# Minibinder against the flagellar rod protein FlgB

An arginine near the end of the target's last helix is the most distinctive feature of this site: in the starting model, three acidic side chains of the binder form salt bridges with it. The target is FlgB, a flagellar basal body rod protein from a Syntrophaceae bacterium, and the binder is a 76-residue minibinder. All structures and rankings below were computed, not measured, so whether any of these designs really binds is unknown.

Target sequence: MEFLFGKTIKILTSMMDFRSQKHQLISSNIANIDTPEYTSKDLQFKGLIGEAMQKQLTKTDKKHISGQFVNAGIIEGDFVDSEERVNVEKEMANLAENHLLYNLSVELLSRKLRSIKTVLNEVK

Starting design: NKAEKRVKKALEKYKRELKRGLKELWKEVKGGPPEEKKEFRKLSKELLEDFEDVMKEYMKKFKKAEKKKKKKKKKD

Computed backbone of the complex, before any changes:
């Protein structure tokens, strides 16, 4: 029970961390709208570290990279340079979307934590 | 309506990511005792049900906000 619950929490927090890192990239893109030769950056969801859920080697181990490996807990992301100029309308839409998904993760996590709090209060 | 469709798409994408996470966890559980498999199925169902509830709430709030914006624009 605690094992599976803890792993579920890790999935949700990793999805939050991924969105936090993506938020930073989108914000940086917007901040550089007028920077010469700046191209927009993105963080693309690659997958989960399934076989690496128990992988506790060096935390800085980089895998094959066309961009850079990004680790958000158990979620792998690819850092991608679009090689295109910043499109503000697109970046603002991405920002709003990313914020929505972050809040969704927070809400799901909150519901899971409330279920534990309820069980603990039953003892009293 | 375009914005609503975009939000729905994003939520469906999130659901797929969540399901992929549960699939990876299943790989750790499937070779184990029946009690763990049963608990995994219950926990997965509850998580996905919570997701559906939250998704419905988000779509409801989004539709309300869109209606308010349209009414405000018409009055101006």
């Amino acid at each position: 029970m605690e094992f599976l619950f803890g792993k579920t929490i890790k999935i949700l927090t990793s999805m939050m961390d991924f969105r936090s890192q993506k938020h930073q990239l989108i914000s940086s893109n917007i901040a550089n709208i007028d920077t010469p030769e700046y191209t927009s950056k993105d963080l693309q969801f690659k997958g989960l570290i399934g076989e690496a859920m128990q992988k506790q080697l060096t935390k800085t181990d980089k895998k094959h990279i066309s961009g850079q490996f990004v680790n958000a807990g158990i979620i792998e992301g690819d850092f991608v340079d679009s090689e295109e100029r910043v499109n503000v309308e697109k970046e603002m839409a991405n920002l709003a979307e990313n914020h929505l998904l972050y809040n969704l993760s927070v809400e799901l996590l909150s519901r899971k934590l409330r279920s534990i709090k309820t069980v603990l209060n039953e003892v009293k | 309506n375009k914005a609503e469709k975009r939000v729905k798409k994003a939520l469906e994408k999130y659901k797929r990511e969540l399901k992929r996470g549960l699939k990876e966890l299943w790989k750790e559980v499937k070779g184990g005792p029946p009690e763990e498999k049963k608990e995994f199925r219950k926990l997965s169902k509850e998580l996905l049900e919570d997701f559906e509830d939250v998704m419905k709430e988000y779509m409801k709030k989004f539709k309300k906000a869109e209606k308010k914006k349209k009414k405000k624009k018409k009055k101006d």

The arginine is the target's Arg111, and its partners are the binder's Asp50, Asp53 and Glu57, all on helix 2. Elsewhere the site is largely greasy. The binder's Tyr14, on helix 1, lay among the target's Met15, Leu101, Leu104 and Leu108, while Phe40 and Leu43 on helix 2 covered the target's Leu4. Each step below tried one mutation on the template, meaning the best design so far.

## 1. Leu43Tyr

Leu43 sat on the binder's helix 2 and packed against the target's Leu4. The mutation Leu43Tyr put a larger, partly polar ring there. Predicted affinity decreased, and the template stayed as it was. Tyr43 did reach more of the target, touching Met1, Leu4 and Phe5, but Tyr14 lost Leu108 and Leu25 lost Leu4. The bulkier ring may have disturbed its neighbors.

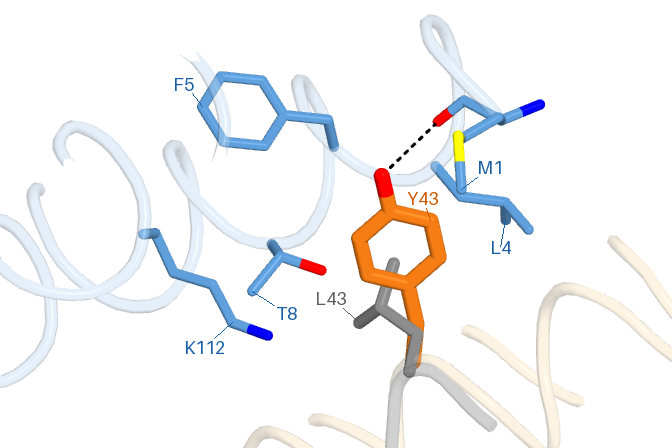
Leu43Tyr beside the target's Met1, Leu4, Phe5, Thr8 and Lys112, with the old side chain in gray, the new one in orange and the target's residues in blue. Here and below, any dashes link polar atoms that lie close in one sampled model; the text follows the consensus of the predictions, so the two can differ.

## 2. Asp53Glu

On helix 2, Asp53 formed one of the salt bridges with the target's Arg111. Asp53Glu kept the negative charge on a slightly longer side chain. The variant ranked level with the template, which was kept. Glu53 held the same salt bridge, so the charge probably matters more here than the side chain's length.

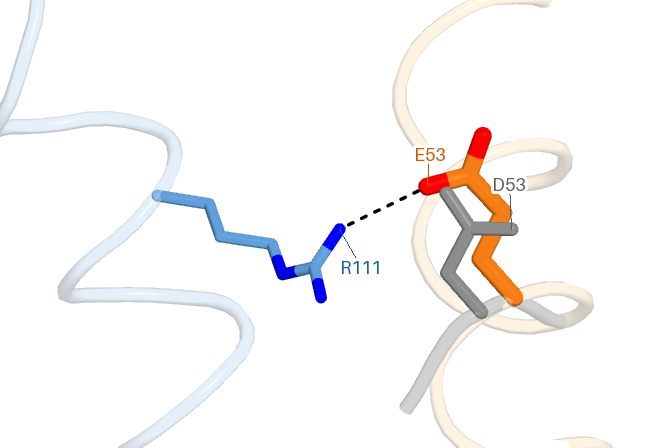
Asp53Glu and the target's Arg111.

## 3. Arg6Leu

Arg6, near the start of helix 1, packed on the target's Ala93, hydrogen-bonded to Asn94 and formed a salt bridge with Glu97. Arg6Leu removed both charge and polarity. Predicted affinity was essentially unchanged, and the template was not replaced. Leu6 had no steady contact with the target, though the binder's Lys13 picked up a salt bridge with Glu97. The original contacts probably contributed little.

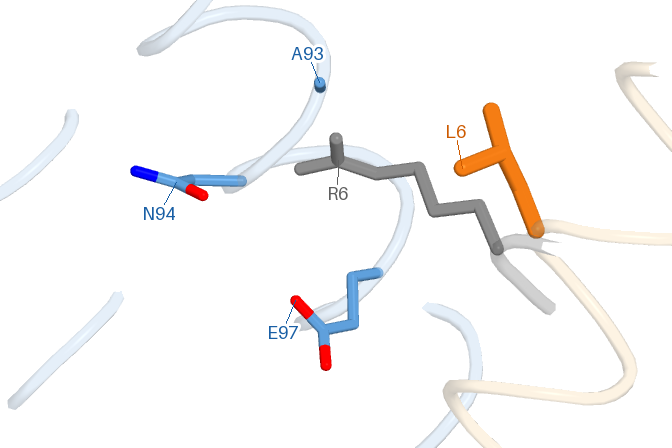
Arg6Leu near the target's Ala93, Asn94 and Glu97.

## 4. Leu18Ile

In the middle of helix 1, Leu18 packed on the target's Met15. Leu18Ile changed only the shape of a greasy side chain. The variant ranked far worse, so the template carried on unchanged. Ile18 made only faint contact with Met15 and Leu108, and Tyr14 lost both Ser105 and Leu108. The branching of isoleucine probably suited this spot poorly, although the contacts alone hardly account for so large a drop.

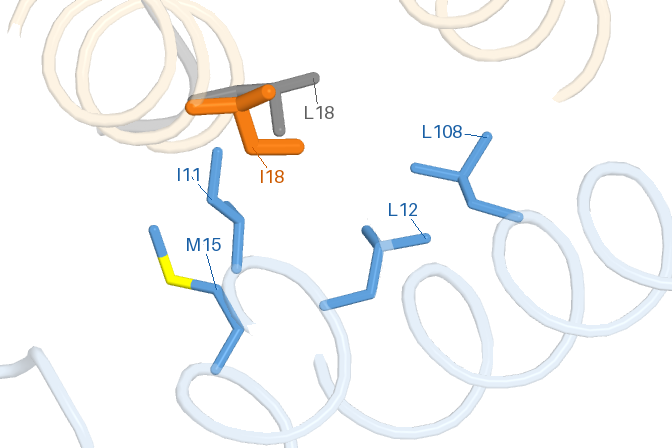
Leu18Ile with the target's Ile11, Leu12, Met15 and Leu108.

## 5. Leu43Lys

This step returned to Leu43, still packed on the target's Leu4, and the mutation Leu43Lys replaced it with a long, charged side chain. It ranked worse than the template, which was retained. Lys43 packed on Thr8, and its backbone hydrogen-bonded to the target's Lys112, but the contact with Leu4 was gone. A positive charge is likely a poor substitute for a greasy side chain beside Leu4.

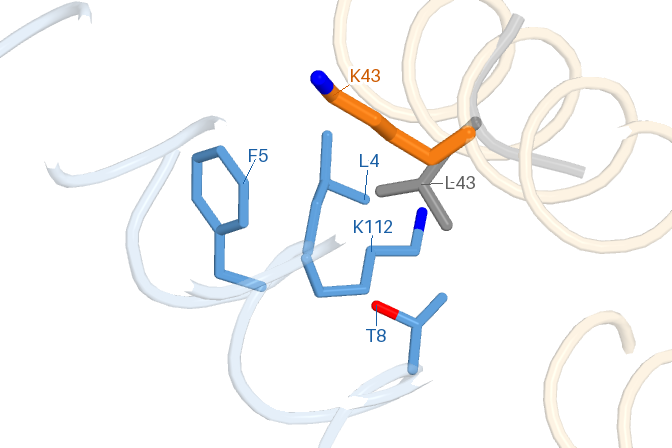
Leu43Lys among the target's Leu4, Phe5, Thr8 and Lys112.

## 6. Glu24Asp

Glu24, on helix 1, packed on the target's Leu48, part of a strand. Glu24Asp shortened the side chain and kept its charge. No real change in predicted affinity followed, and the template remained in place. Asp24 hydrogen-bonded to the backbone of Leu48, while Leu25 and Phe40 both lost Leu4 and Asp50 lost its salt bridge with Arg111. The new hydrogen bond may have offset those losses.

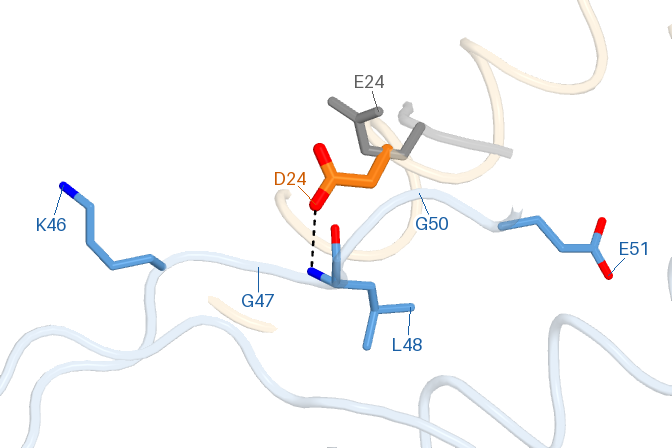
Glu24Asp facing the target's Lys46, Gly47, Leu48, Gly50 and Glu51.

## 7. Phe40Trp

Phe40 lay on helix 2, where its ring packed on the target's Leu4. Phe40Trp substituted a larger aromatic side chain. Predicted affinity increased, and this variant became the new template. Trp40 covered Leu4, Lys7 and Thr8, while Leu22 gained Ile11 and Leu43 gained Phe5. Salt bridges from Glu46 to Lys112 and from Asp50 to Arg111 were lost. The wider ring probably helped by covering more of the target's surface.

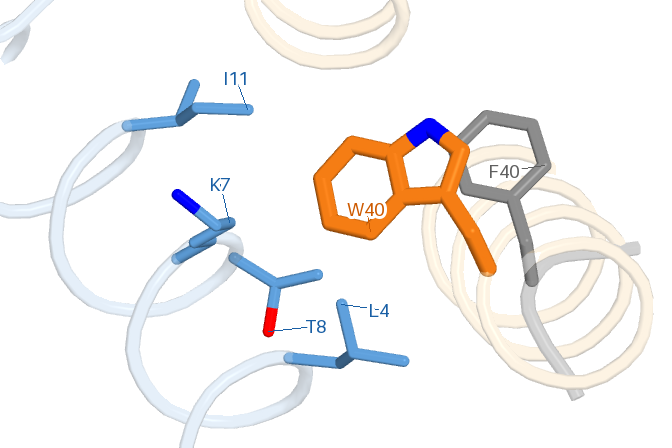
Phe40Trp over the target's Leu4, Lys7, Thr8 and Ile11.

## 8. Glu36Ile

Near the start of helix 2, Glu36 packed on the target's Phe3 and Leu4. Glu36Ile exchanged its charge for a greasy side chain. The result ranked worse, leaving the Trp40 design as the template. Ile36 kept both contacts and added Met1, while Leu43 lost Phe5. The contacts do not clearly explain the decrease.

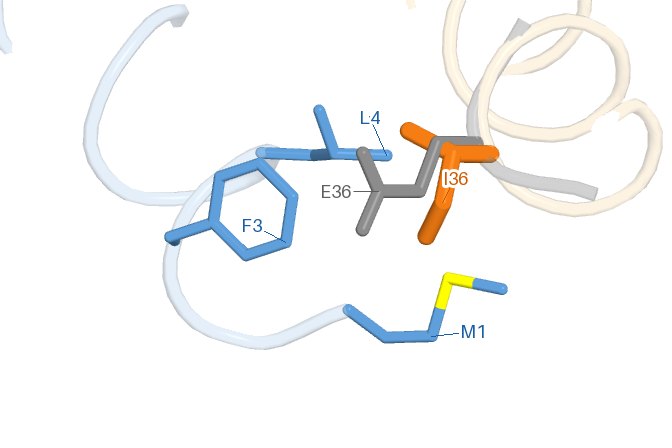
Glu36Ile against the target's Met1, Phe3 and Leu4.

## 9. Gly21Leu

Gly21, on helix 1, has no side chain and made only slight contact with the target's Ile11 and Leu48. Gly21Leu introduced a greasy one. It ranked better than the template and took its place, now carrying both Trp40 and Leu21. Leu21 packed on Ile11, Met15, Phe45, Leu48 and Ile75. The likely reason is that it filled space among these largely nonpolar residues that glycine had left open.

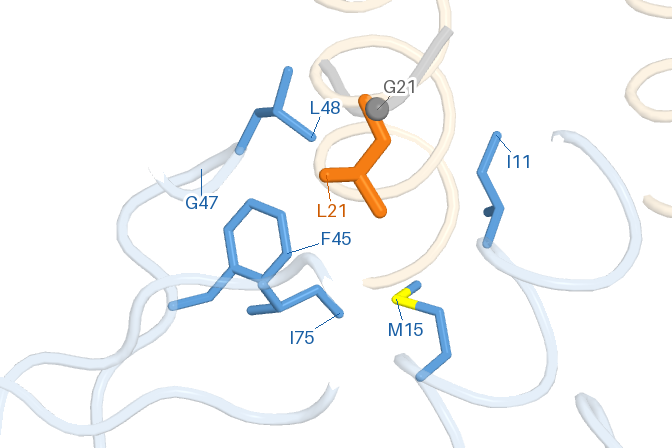
Gly21Leu surrounded by the target's Ile11, Met15, Phe45, Gly47, Leu48 and Ile75.

## 10. Glu17Phe

Glu17, on helix 1, formed a salt bridge with the target's Arg19 and packed on Met15 and Phe45. Glu17Phe replaced the acid with an uncharged aromatic ring. Predicted affinity decreased, and the template was left alone. Phe17 packed on Phe45 and Ile75, but the salt bridge had gone, and Tyr14 no longer touched Leu108. Losing the charge pairing with Arg19 is a plausible cause.

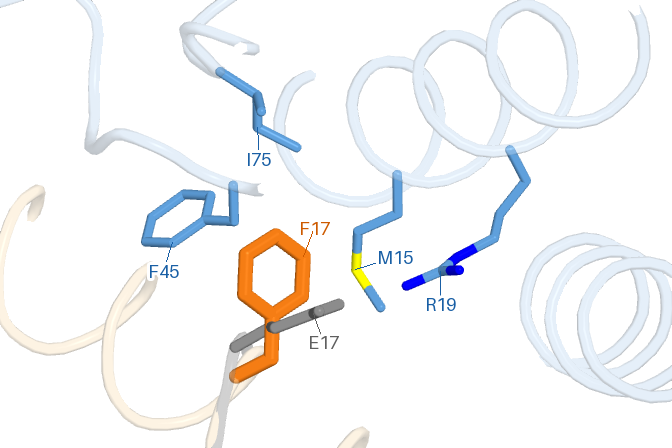
Glu17Phe close to the target's Met15, Arg19, Phe45 and Ile75.

## 11. Tyr58Met

Toward the end of the interface on helix 2, Tyr58 packed on the target's Leu100 and Leu104 and hydrogen-bonded to the backbone of Asn103 and Leu104. Tyr58Met kept a sizeable side chain but gave up the hydroxyl. The two designs ranked about equal, so the template did not change. Met58 still packed on both leucines, without the hydrogen bonds. Those bonds may add little beyond the greasy contact.

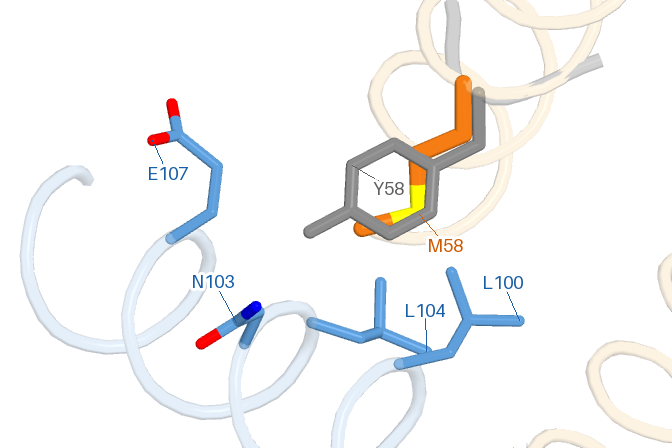
Tyr58Met and the target's Leu100, Asn103, Leu104 and Glu107.

## 12. Leu18Lys

Leu18 came up again, now only lightly touching the target's Ile11 and Met15. Leu18Lys placed a positive charge at this mid-helix position. It ranked far worse, and the template was kept. The model did not settle on a reliable placement for the complex, so no new contacts can be read from it. A charged side chain beside Ile11 and Met15 is probably unfavorable.

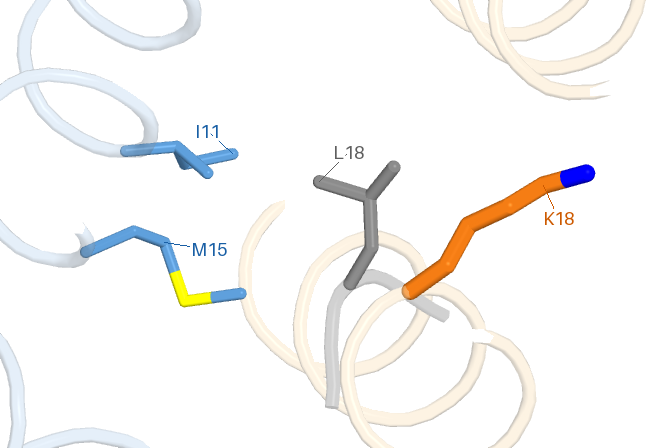
Leu18Lys laid onto the earlier design's pose, with the target's Ile11 and Met15.

## 13. Glu36Arg

The mutation Glu36Arg reversed the charge at the helix 2 position that packed on the target's Phe3 and Leu4. Once more the template held its place, as predicted affinity decreased. Arg36 kept Leu4 but lost Phe3. Nearby, Trp40 lost Thr8 and Leu43 lost both Phe5 and Thr8, even as Glu46 regained its salt bridge with Lys112. The weakened greasy packing may be the reason.

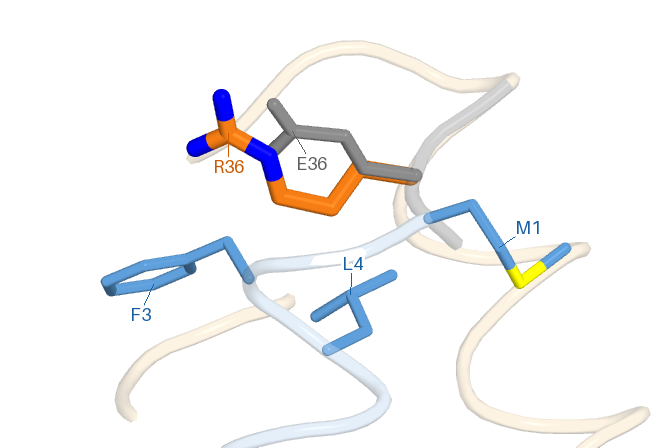
Glu36Arg by the target's Met1, Phe3 and Leu4.

## 14. Lys13Asp

Lys13, on helix 1, was close to the target's Lys22, a pairing of like charges. Lys13Asp turned the positive charge negative. Predicted affinity stayed about the same, and the variant was not carried forward. Asp13 had no steady contact with the target, which suggests that the original repulsion was weak.

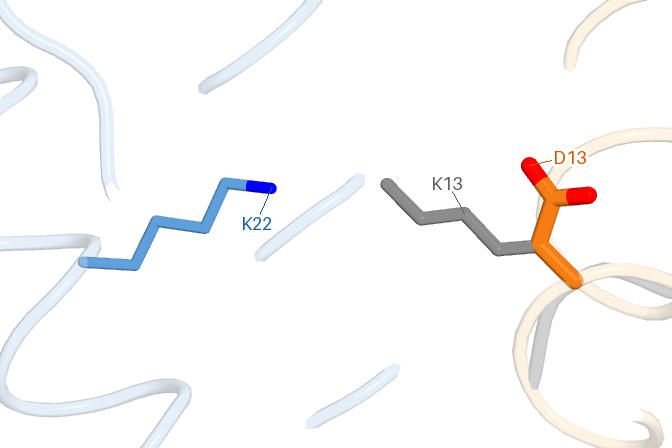
Lys13Asp in relation to the target's Lys22.

## 15. Ala10Phe

Ala10, a small residue on helix 1, packed on the target's Glu97. Ala10Phe put a large aromatic ring in its place. The variant ranked worse, and the template continued as before. Phe10 touched Glu97 and also Leu100, and Leu21 gained Gly47. Since contacts were only added, they do not explain the decrease; the ring may simply be too bulky here.

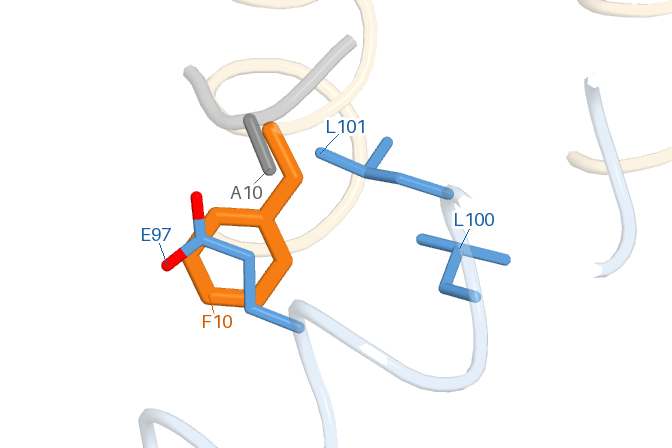
Ala10Phe next to the target's Glu97, Leu100 and Leu101.

## 16. Leu21Tyr

Leu21 packed on the target's Ile11, Met15, Phe45, Leu48 and Ile75. Leu21Tyr tried a larger ring with a polar hydroxyl. Predicted affinity decreased sharply, and Leu21 stayed in the template. Tyr21 hydrogen-bonded to the backbone of Lys7 and Thr8 and packed on Ile11, Leu48 and Ile74, but lost Met15, Phe45 and Ile75. The tyrosine was probably too large or too polar to replace leucine's packing.

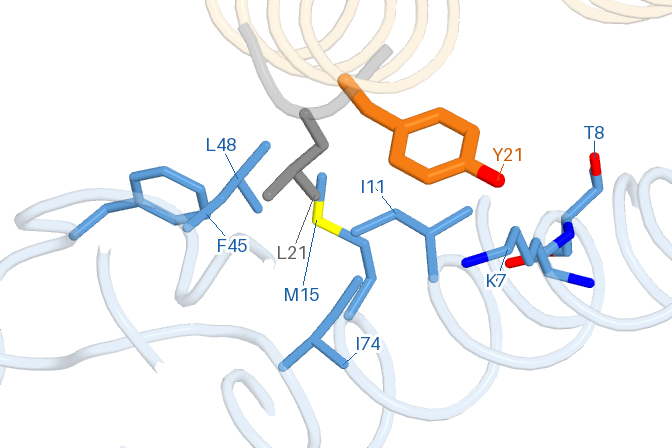
Leu21Tyr amid the target's Lys7, Thr8, Ile11, Met15, Phe45, Leu48 and Ile74.

## 17. Arg6Gln

In the current template, Arg6 only packed on the target's Ala93. Arg6Gln kept a polar side chain but removed the charge. It ranked on a par with the template, which was kept. Gln6 made no steady contact with the target, again suggesting that this position contributes little.

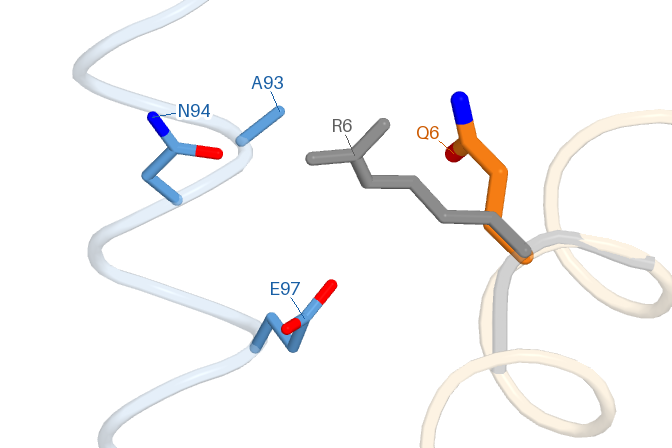
Arg6Gln near the target's Ala93, Asn94 and Glu97.

## The final design

The best design overall carried two mutations, Phe40Trp and Gly21Leu, and its predicted affinity was higher than that of the starting design.

Final design: NKAEKRVKKALEKYKRELKRLLKELWKEVKGGPPEEKKEWRKLSKELLEDFEDVMKEYMKKFKKAEKKKKKKKKKD

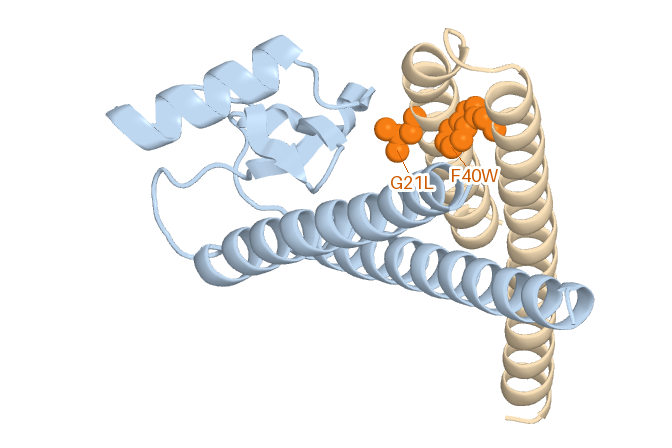
The whole final complex, with the target in pale blue, the binder in pale orange and the side chains that differ from the start as orange spheres.

## What this target wants from a binder

The predictions favor greasy side chains of the right shape along the middle of helix 1. Position 21 favored leucine over both glycine and tyrosine, facing the target's Ile11, Met15, Phe45, Leu48 and Ile75. Position 18 favored leucine, and both isoleucine and lysine were costly.

On helix 2, the predictions favor tryptophan over phenylalanine at position 40, above the target's Leu4, Lys7 and Thr8. They also favor leucine at position 43, where tyrosine and lysine both ranked worse. Glutamate did best at position 36, for reasons the contacts leave open.

Charge seems to help where it has a partner. Glu17 pairs with the target's Arg19, and phenylalanine was a poor replacement. An acid at position 53 suits Arg111, whether aspartate or glutamate. Asp50 and Glu57 also lie by Arg111, but were never varied.

Positions 6, 13, 24 and 58 tolerated the changes tried, so they look like places to adjust other properties. What to avoid is bulk at position 10, charge at positions 18 and 43, and the assumption that more contacts mean tighter binding: several variants gained contacts and still ranked worse.